We began with an 81-residue minibinder, modelled with a strand and neighbouring helices lying against a sheet of its target, an LppA family lipoprotein from Oerskovia jenensis.

The starting design: MKEEDRRKQEEAIRELSKIPGLEIEADGDVLSIIIKGASLKYDQEEGTLWNEDPLKMAKYFLKLPKSSQKRINEIIDKLIE

The target: MNTVFRRSVALVTGLLVAGLATGCATERSVDSMQDVKVVAEQGEELLAEVRTAIDQAVGPVTWDEMDASHFTETGEKVDGFRLARYTSANWVVQEPLIADPDRWTAALQATEATLQDHGYSTDTQILGTDKHAVVVWHDDTGRSIELGSSKATVLYFESGPQLGDPVDQ

Here is the predicted structure of the unmutated complex.
Amino acid sequence: MNTVFRRSVALVTGLLVAGLATGCATERSVDSMQDVKVVAEQGEELLAEVRTAIDQAVGPVTWDEMDASHFTETGEKVDGFRLARYTSANWVVQEPLIADPDRWTAALQATEATLQDHGYSTDTQILGTDKHAVVVWHDDTGRSIELGSSKATVLYFESGPQLGDPVDQ
Amino acid sequence: MKEEDRRKQEEAIRELSKIPGLEIEADGDVLSIIIKGASLKYDQEEGTLWNEDPLKMAKYFLKLPKSSQKRINEIIDKLIE
Repeated sequence: MNTVFRRSVALVTGLLVAGLATGCATERSVDSMQDVKVVAEQGEELLAEVRTAIDQAVGPVTWDEMDASHFTETGEKVDGFRLARYTSANWVVQEPLIADPDRWTAALQATEATLQDHGYSTDTQILGTDKHAVVVWHDDTGRSIELGSSKATVLYFESGPQLGDPVDQ
Repeated sequence: MKEEDRRKQEEAIRELSKIPGLEIEADGDVLSIIIKGASLKYDQEEGTLWNEDPLKMAKYFLKLPKSSQKRINEIIDKLIE
């Protein structure tokens, strides 16, 4: 039960391996970092695309925007910039999509298909059981999208460390 | 928070506290399972389950003994019933 989605959807052998090969080195060079504000805008656009894809796949649902988005300084500095991280709001559906395996599978597939078009890994980090799960996709710049389901369903974006303000400001 | 939800949260705290390597926090409706600064959170009122710092959480969770991983998931299942 430790890799619910991977076993039930033919990703079973990839439970750690194919996608984890890219994700095992979560550290990135500064060359792949971007202005965190630009990354935040891109993340919000991607979240909207994912919400639309899920709506189409599982039937229209109502998304509530919860836990306001924010920027956090990591405390690290690289090449004259402070590093910062963006975390989106939690986008919440007041339905346990995981309670209906067909709807949950459809939501996961729609999310994965959308994210593949944006260079996110097909390797999925799944924590959970058949009653709750949290699934994470990431790209090679440290950006991630998380989709989780229990009594409610939560979608959000986190940028990982990106370029914040210049140090001498 | 409802009395039954409080009972479930208290039971989860008791059971999670038996697992080495976890820091457990409760702040009102929100229970946090913390591993080296990354956290898995469950809000009893909202019914939402999510990670903070999800890549680190996944990494650290996978390094726990398999029995601990399984037990954490079982405890979460009971918490969300």

All structures and effects here came from computation, and none was measured by experiment.

The binder's fourth strand, from G47 to N51, made backbone hydrogen bonds to the target's S150, K151, A152, E146 and Y156. Its second helix lay across the target's Q125, L127, V136 and H138, and its third helix met the target's loop region from T129 to H132. Each mutant was compared with the best design up to that point, which I'll call the working design.

The binder bearing I76F was predicted to perform like the working design. In the third helix, isoleucine had rested against the target's H132, and phenylalanine did the same, although the binder's N73 stopped packing on that histidine. The larger ring found no new partner, and I76 stayed.

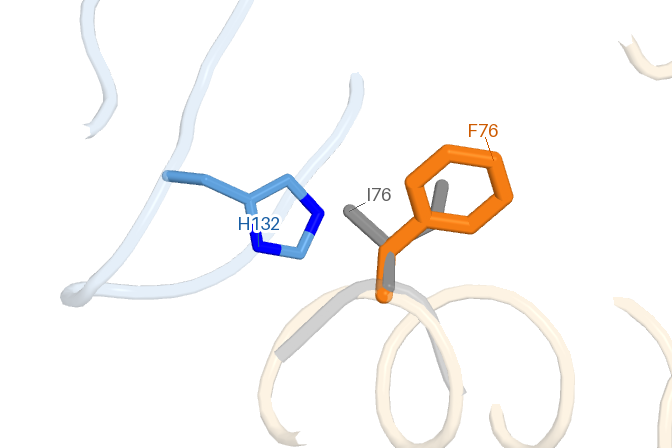
I76F beside the target's H132, with the old side chain in gray, the new one in orange and target residues in blue. The close-ups each come from a single predicted structure, whose polar contacts are dashed; the text goes by what most predictions agree on, which may be fewer bonds.

The D77H mutant was predicted to bind far less strongly than the working design. Aspartate, also in the third helix, had hydrogen-bonded to the target's T129 and H132 and packed against T129 and K131. Histidine kept only the K131 contact, and the binder shifted on the target. The short carboxylate had probably been anchoring this helix in a way the ring could not.

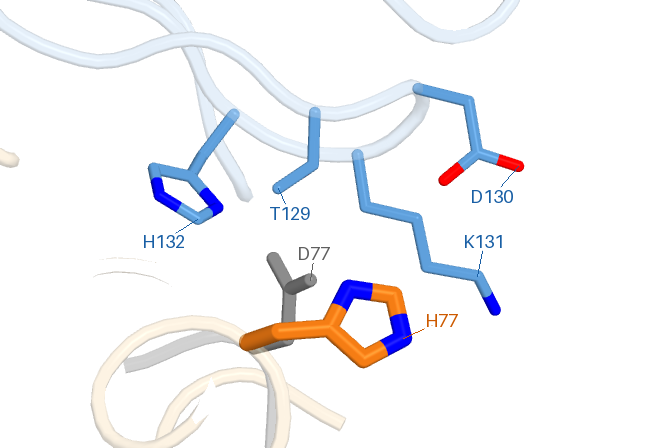
D77H with the target's T129, D130, K131 and H132.

For L55Q, predicted binding was steady. Glutamine took over leucine's place against the target's H138 and added a hydrogen bond to the backbone of G142. Nearby in the second helix, the binder's M57 and A58 came against the target's I126. These additions brought no clear benefit, so leucine remained.

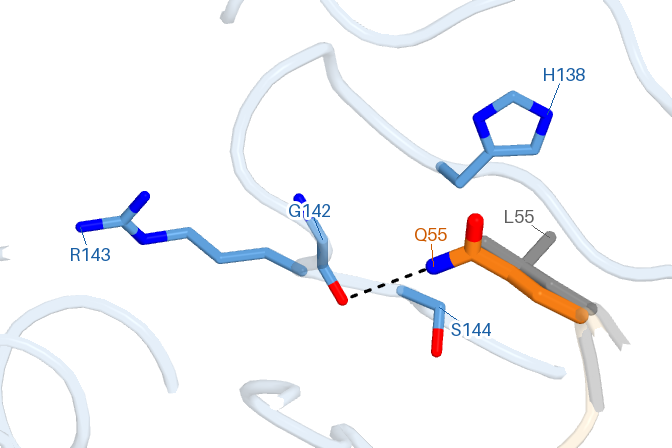
L55Q with the target's H138, G142, R143 and S144, the old binder laid onto the new pose.

With K66H, the binder was expected to do about as well as the working design. Neither lysine nor histidine at this third-helix position made a lasting contact with the target, which probably explains why the swap mattered so little.

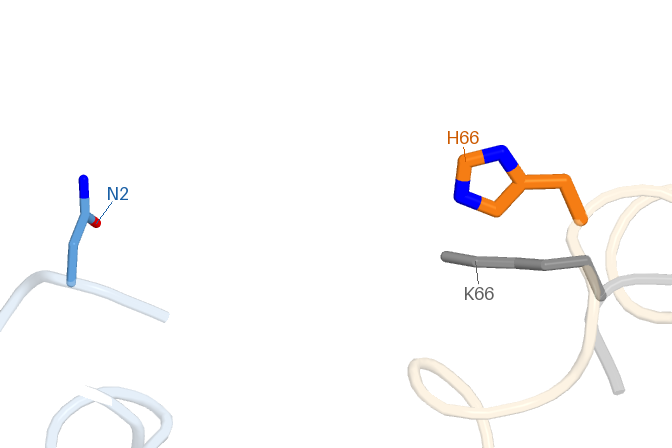
K66H with the target's N2.

The L49K mutant was predicted to bind much more weakly. Leucine, in the middle of the binder's fourth strand, had packed against the target's H132 and V134. With lysine there, the complex could not be modelled with any confidence. A reasonable inference is that this spot needed a nonpolar side chain and could not accommodate a charge.

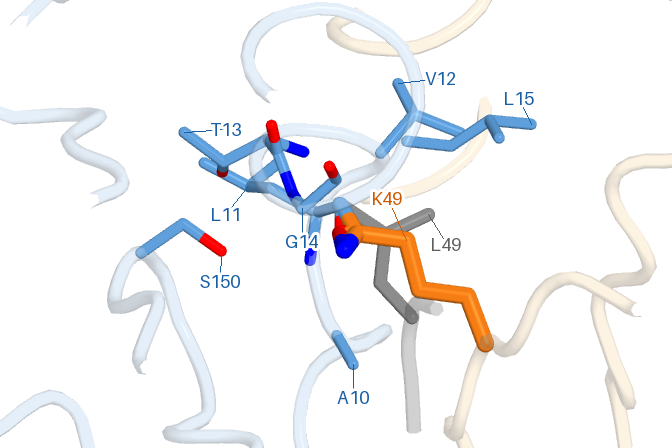
L49K with the target's A10 through L15 and S150.

For E46K, predicted binding was higher. Glutamate, in the loop just before the fourth strand, had leaned on the target's M66 while sitting near the like charge of D67. Lysine kept the M66 contact and formed a salt bridge with D67, so the likely gain came from turning repulsion into attraction. The binder's L49 and W50 also picked up contacts with the target's S150 and N90, respectively, while its G47 lost a backbone bond to K151. This mutant became the working design.

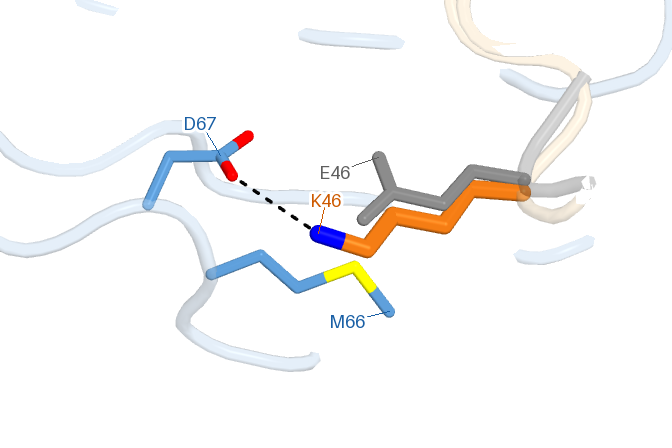
E46K with the target's M66 and D67.

The binder bearing D77Q was predicted to underperform that new working design. Glutamine kept the hydrogen bond to the target's T129 and the contact with K131, but lost the bond to H132 and the packing on T129. New contacts elsewhere, including a salt bridge from the binder's D53 to the target's R85, did not make up for it. Glutamine had preserved more of aspartate's bonding than histidine had, and cost less, which suggests that those bonds mattered.

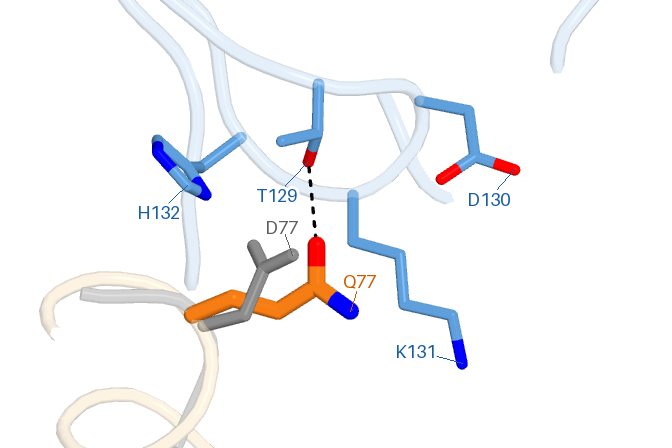
D77Q with the target's T129, D130, K131 and H132.

The N73S mutant was expected to bind about as strongly as the working design. Asparagine, a helical turn from D77, had packed on the target's G128, T129 and H132 and hydrogen-bonded to H132. Serine only grazed L127, T129 and H132. Perhaps new packing of the binder's A58 on the target's T124, and of its I80 on K131, compensated, or perhaps asparagine's contacts were dispensable. N73 was retained.

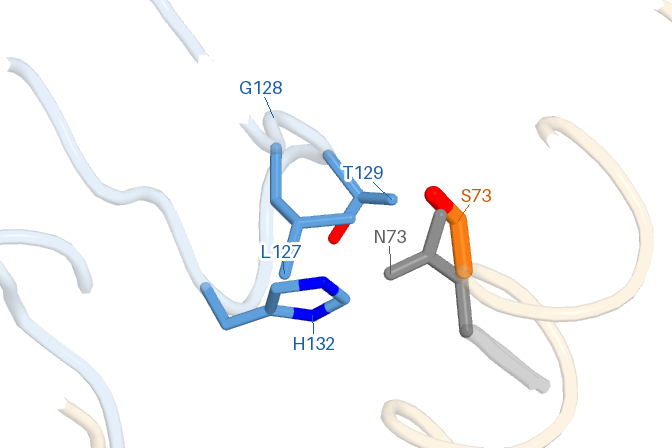
N73S with the target's L127, G128, T129 and H132.

For L55M, modelled binding hardly changed. The flexible methionine reached the target's V136 as well as H138, but the wider contact brought no advantage over leucine. Taken with the glutamine result, this suggested a position tolerant of both polar and nonpolar side chains.

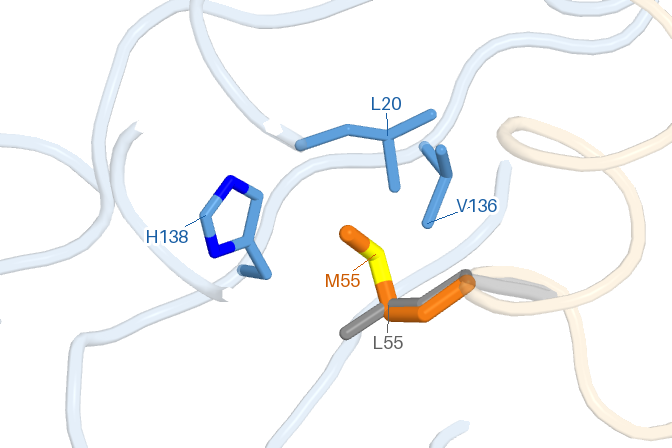
L55M with the target's L20, V136 and H138, the old binder laid onto the new pose.

The binder bearing N51A was predicted to outperform the working design. Asparagine, on the fourth strand, had packed against the target's E146 and hydrogen-bonded to it. Alanine gave up those side-chain contacts but kept the backbone bonds to E146 and Y156. Meanwhile the binder's G47 regained its backbone bond to the target's K151, its L55 reached V136 and its N73 reached L127, though its W50 left N90. The smaller side chain may have let the surfaces settle together more closely. N51A joined E46K in the working design.

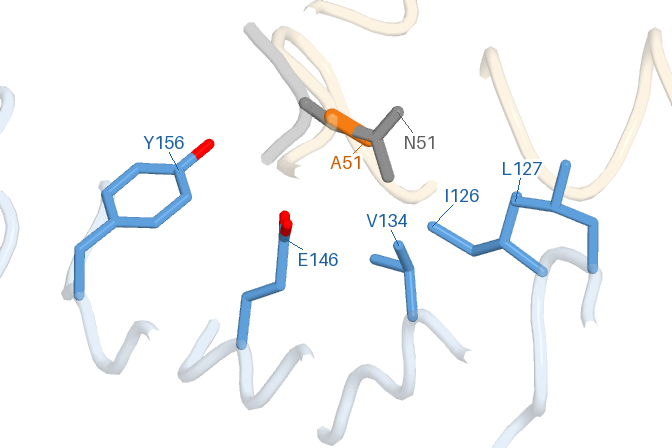
N51A with the target's I126, L127, V134, E146 and Y156.

The N73F mutant was predicted to bind far less strongly. In the updated working design, asparagine had hydrogen-bonded to both the target's H132 and the backbone of G128. Phenylalanine still lay against L127, G128 and T129, but made neither bond and lost touch with H132. Further away, the binder's G47 lost its bond to the target's S150. Since serine had been tolerated earlier, the ring's bulk is a likelier cause than the missing side-chain bonds alone.

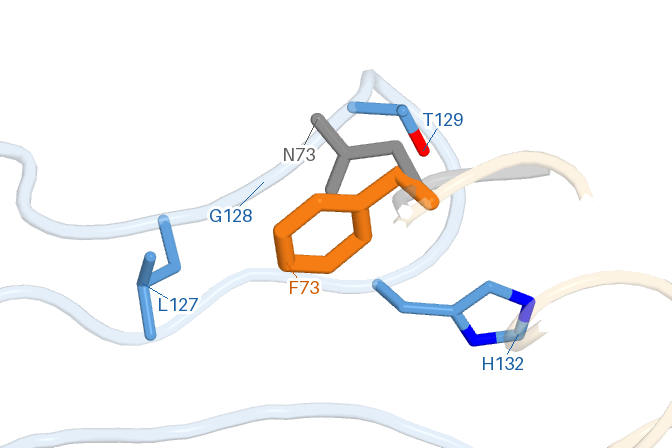
N73F with the target's L127, G128, T129 and H132.

For I80N, computed binding held level. Isoleucine, at the end of the third helix, had packed on the target's K131, H132 and S150, whereas asparagine only brushed these and K151. Hydrophobic packing at this polar edge apparently contributed little, and the edit was not carried forward.

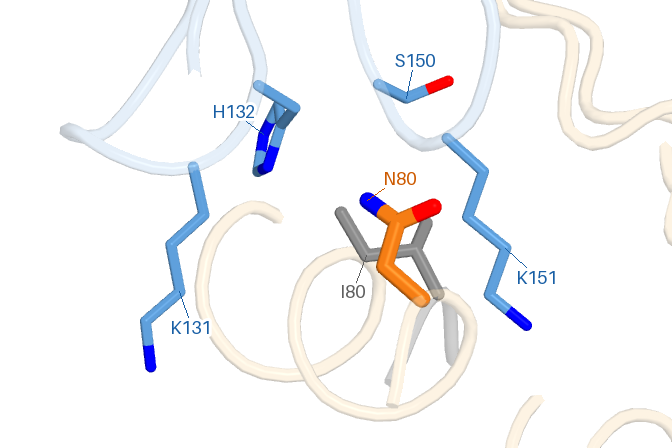
I80N with the target's K131, H132, S150 and K151.

With A51M, the binder was expected to fall short of the working design. Methionine preserved the backbone bonds to the target's E146 and Y156 and added packing on I126 and V134. But the binder's L55 lost the target's V136, and its N73 lost both L127 and the bond to G128. The longer side chain may have propped the helices away from the target, which would fit with alanine beating asparagine too.

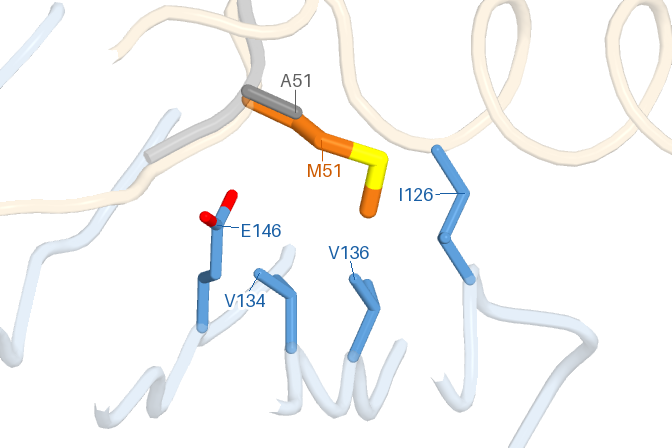
A51M with the target's I126, V134, V136 and E146.

The N73H mutant was predicted to bind less strongly than the working design. Histidine kept a hydrogen bond to the target's H132 and packed on G128, T129 and H132, but lost L127 and the bond to the G128 backbone. The binder's L40 also came away from the target's L127, and its A58 moved from I126 to Q125. A polar ring thus cost less than phenylalanine, yet still seemed too large here.

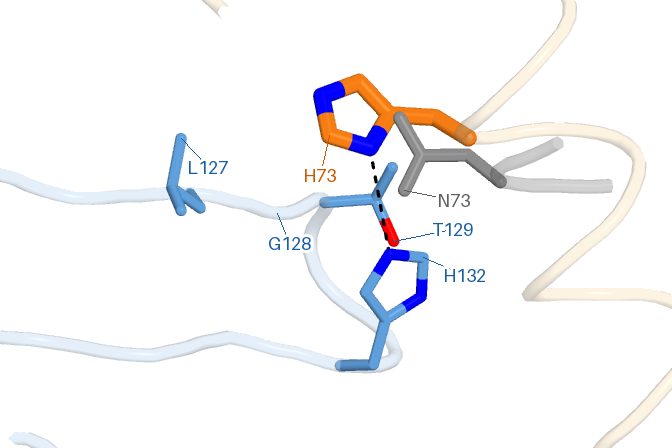
N73H with the target's L127, G128, T129 and H132.

For F61E, predicted binding was far lower. Phenylalanine in the second helix had packed against the target's L127, and with glutamate no reliable bound arrangement emerged. A carboxylate is a poor partner for leucine, so the edit probably removed an important hydrophobic contact, and it may also have disturbed the binder's own packing.

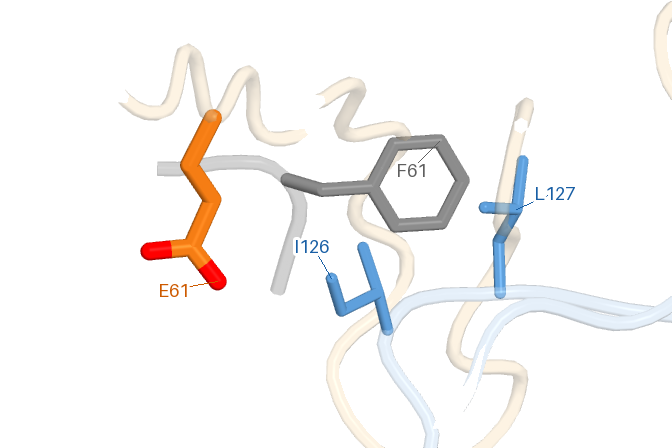
F61E with the target's I126 and L127, the mutant laid onto the earlier design's pose.

The binder bearing Y42H was predicted to match the working design. Tyrosine, on the third strand, had only skimmed the target's S150 and K151, and histidine made no persistent contact. There was apparently little to lose, and tyrosine stayed.

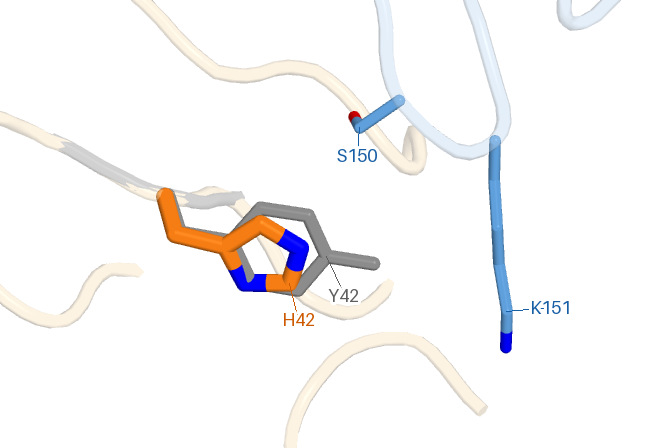
Y42H with the target's S150 and K151.

The P54S mutant was expected to bind about as well as the working design. Serine, at the start of the second helix, kept proline's contact with the target's V136 and added hydrogen bonds to E146, Y156 and E158, while the binder's G47 lost its backbone bond to K151. New polar bonds often only repay the cost of displacing water, which may be why there was no net gain. Proline was kept.

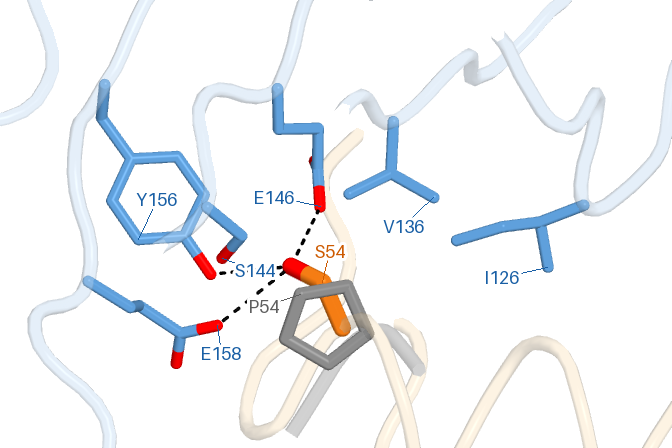
P54S with the target's I126, V136, S144, E146, Y156 and E158.

The best design overall carried E46K and N51A. It was predicted to bind far better than the starting design, with a confidently modelled interface.

Its sequence: MKEEDRRKQEEAIRELSKIPGLEIEADGDVLSIIIKGASLKYDQEKGTLWAEDPLKMAKYFLKLPKSSQKRINEIIDKLIE

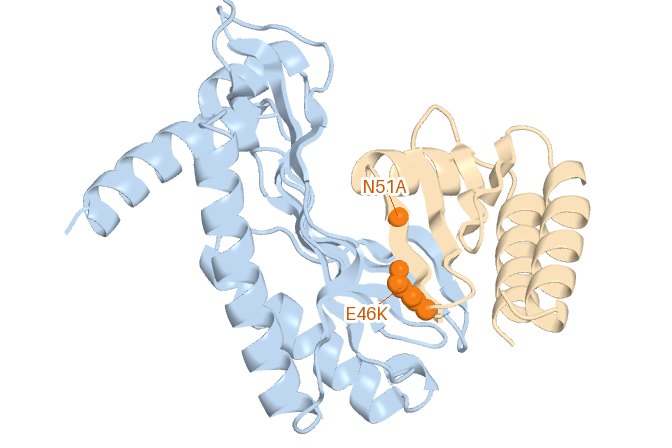
The whole final complex, with the target in pale blue, the binder in pale orange and the side chains that differ from the start as orange spheres.

So what did this target want from a binder? The predictions favored a strand held by backbone bonds from binder positions 47 and 51, with hydrophobic side chains alongside: leucine at 49 against the target's H132 and V134, and phenylalanine at 61 against its L127. They favored a positive charge at binder position 46, facing the target's D67, and a small alanine at 51. On the third helix, they favored aspartate at 77, bonding to the target's T129 and H132, and a compact polar residue such as asparagine or serine at 73.

Binder positions 42, 54, 55, 66, 76 and 80 accepted the substitutions tried without a clear predicted gain or loss. What the predictions argued against was a charge in place of the hydrophobic residues at 49 or 61, a ring at 73, histidine or glutamine at 77, and extra bulk at 51, even when that bulk made contacts of its own.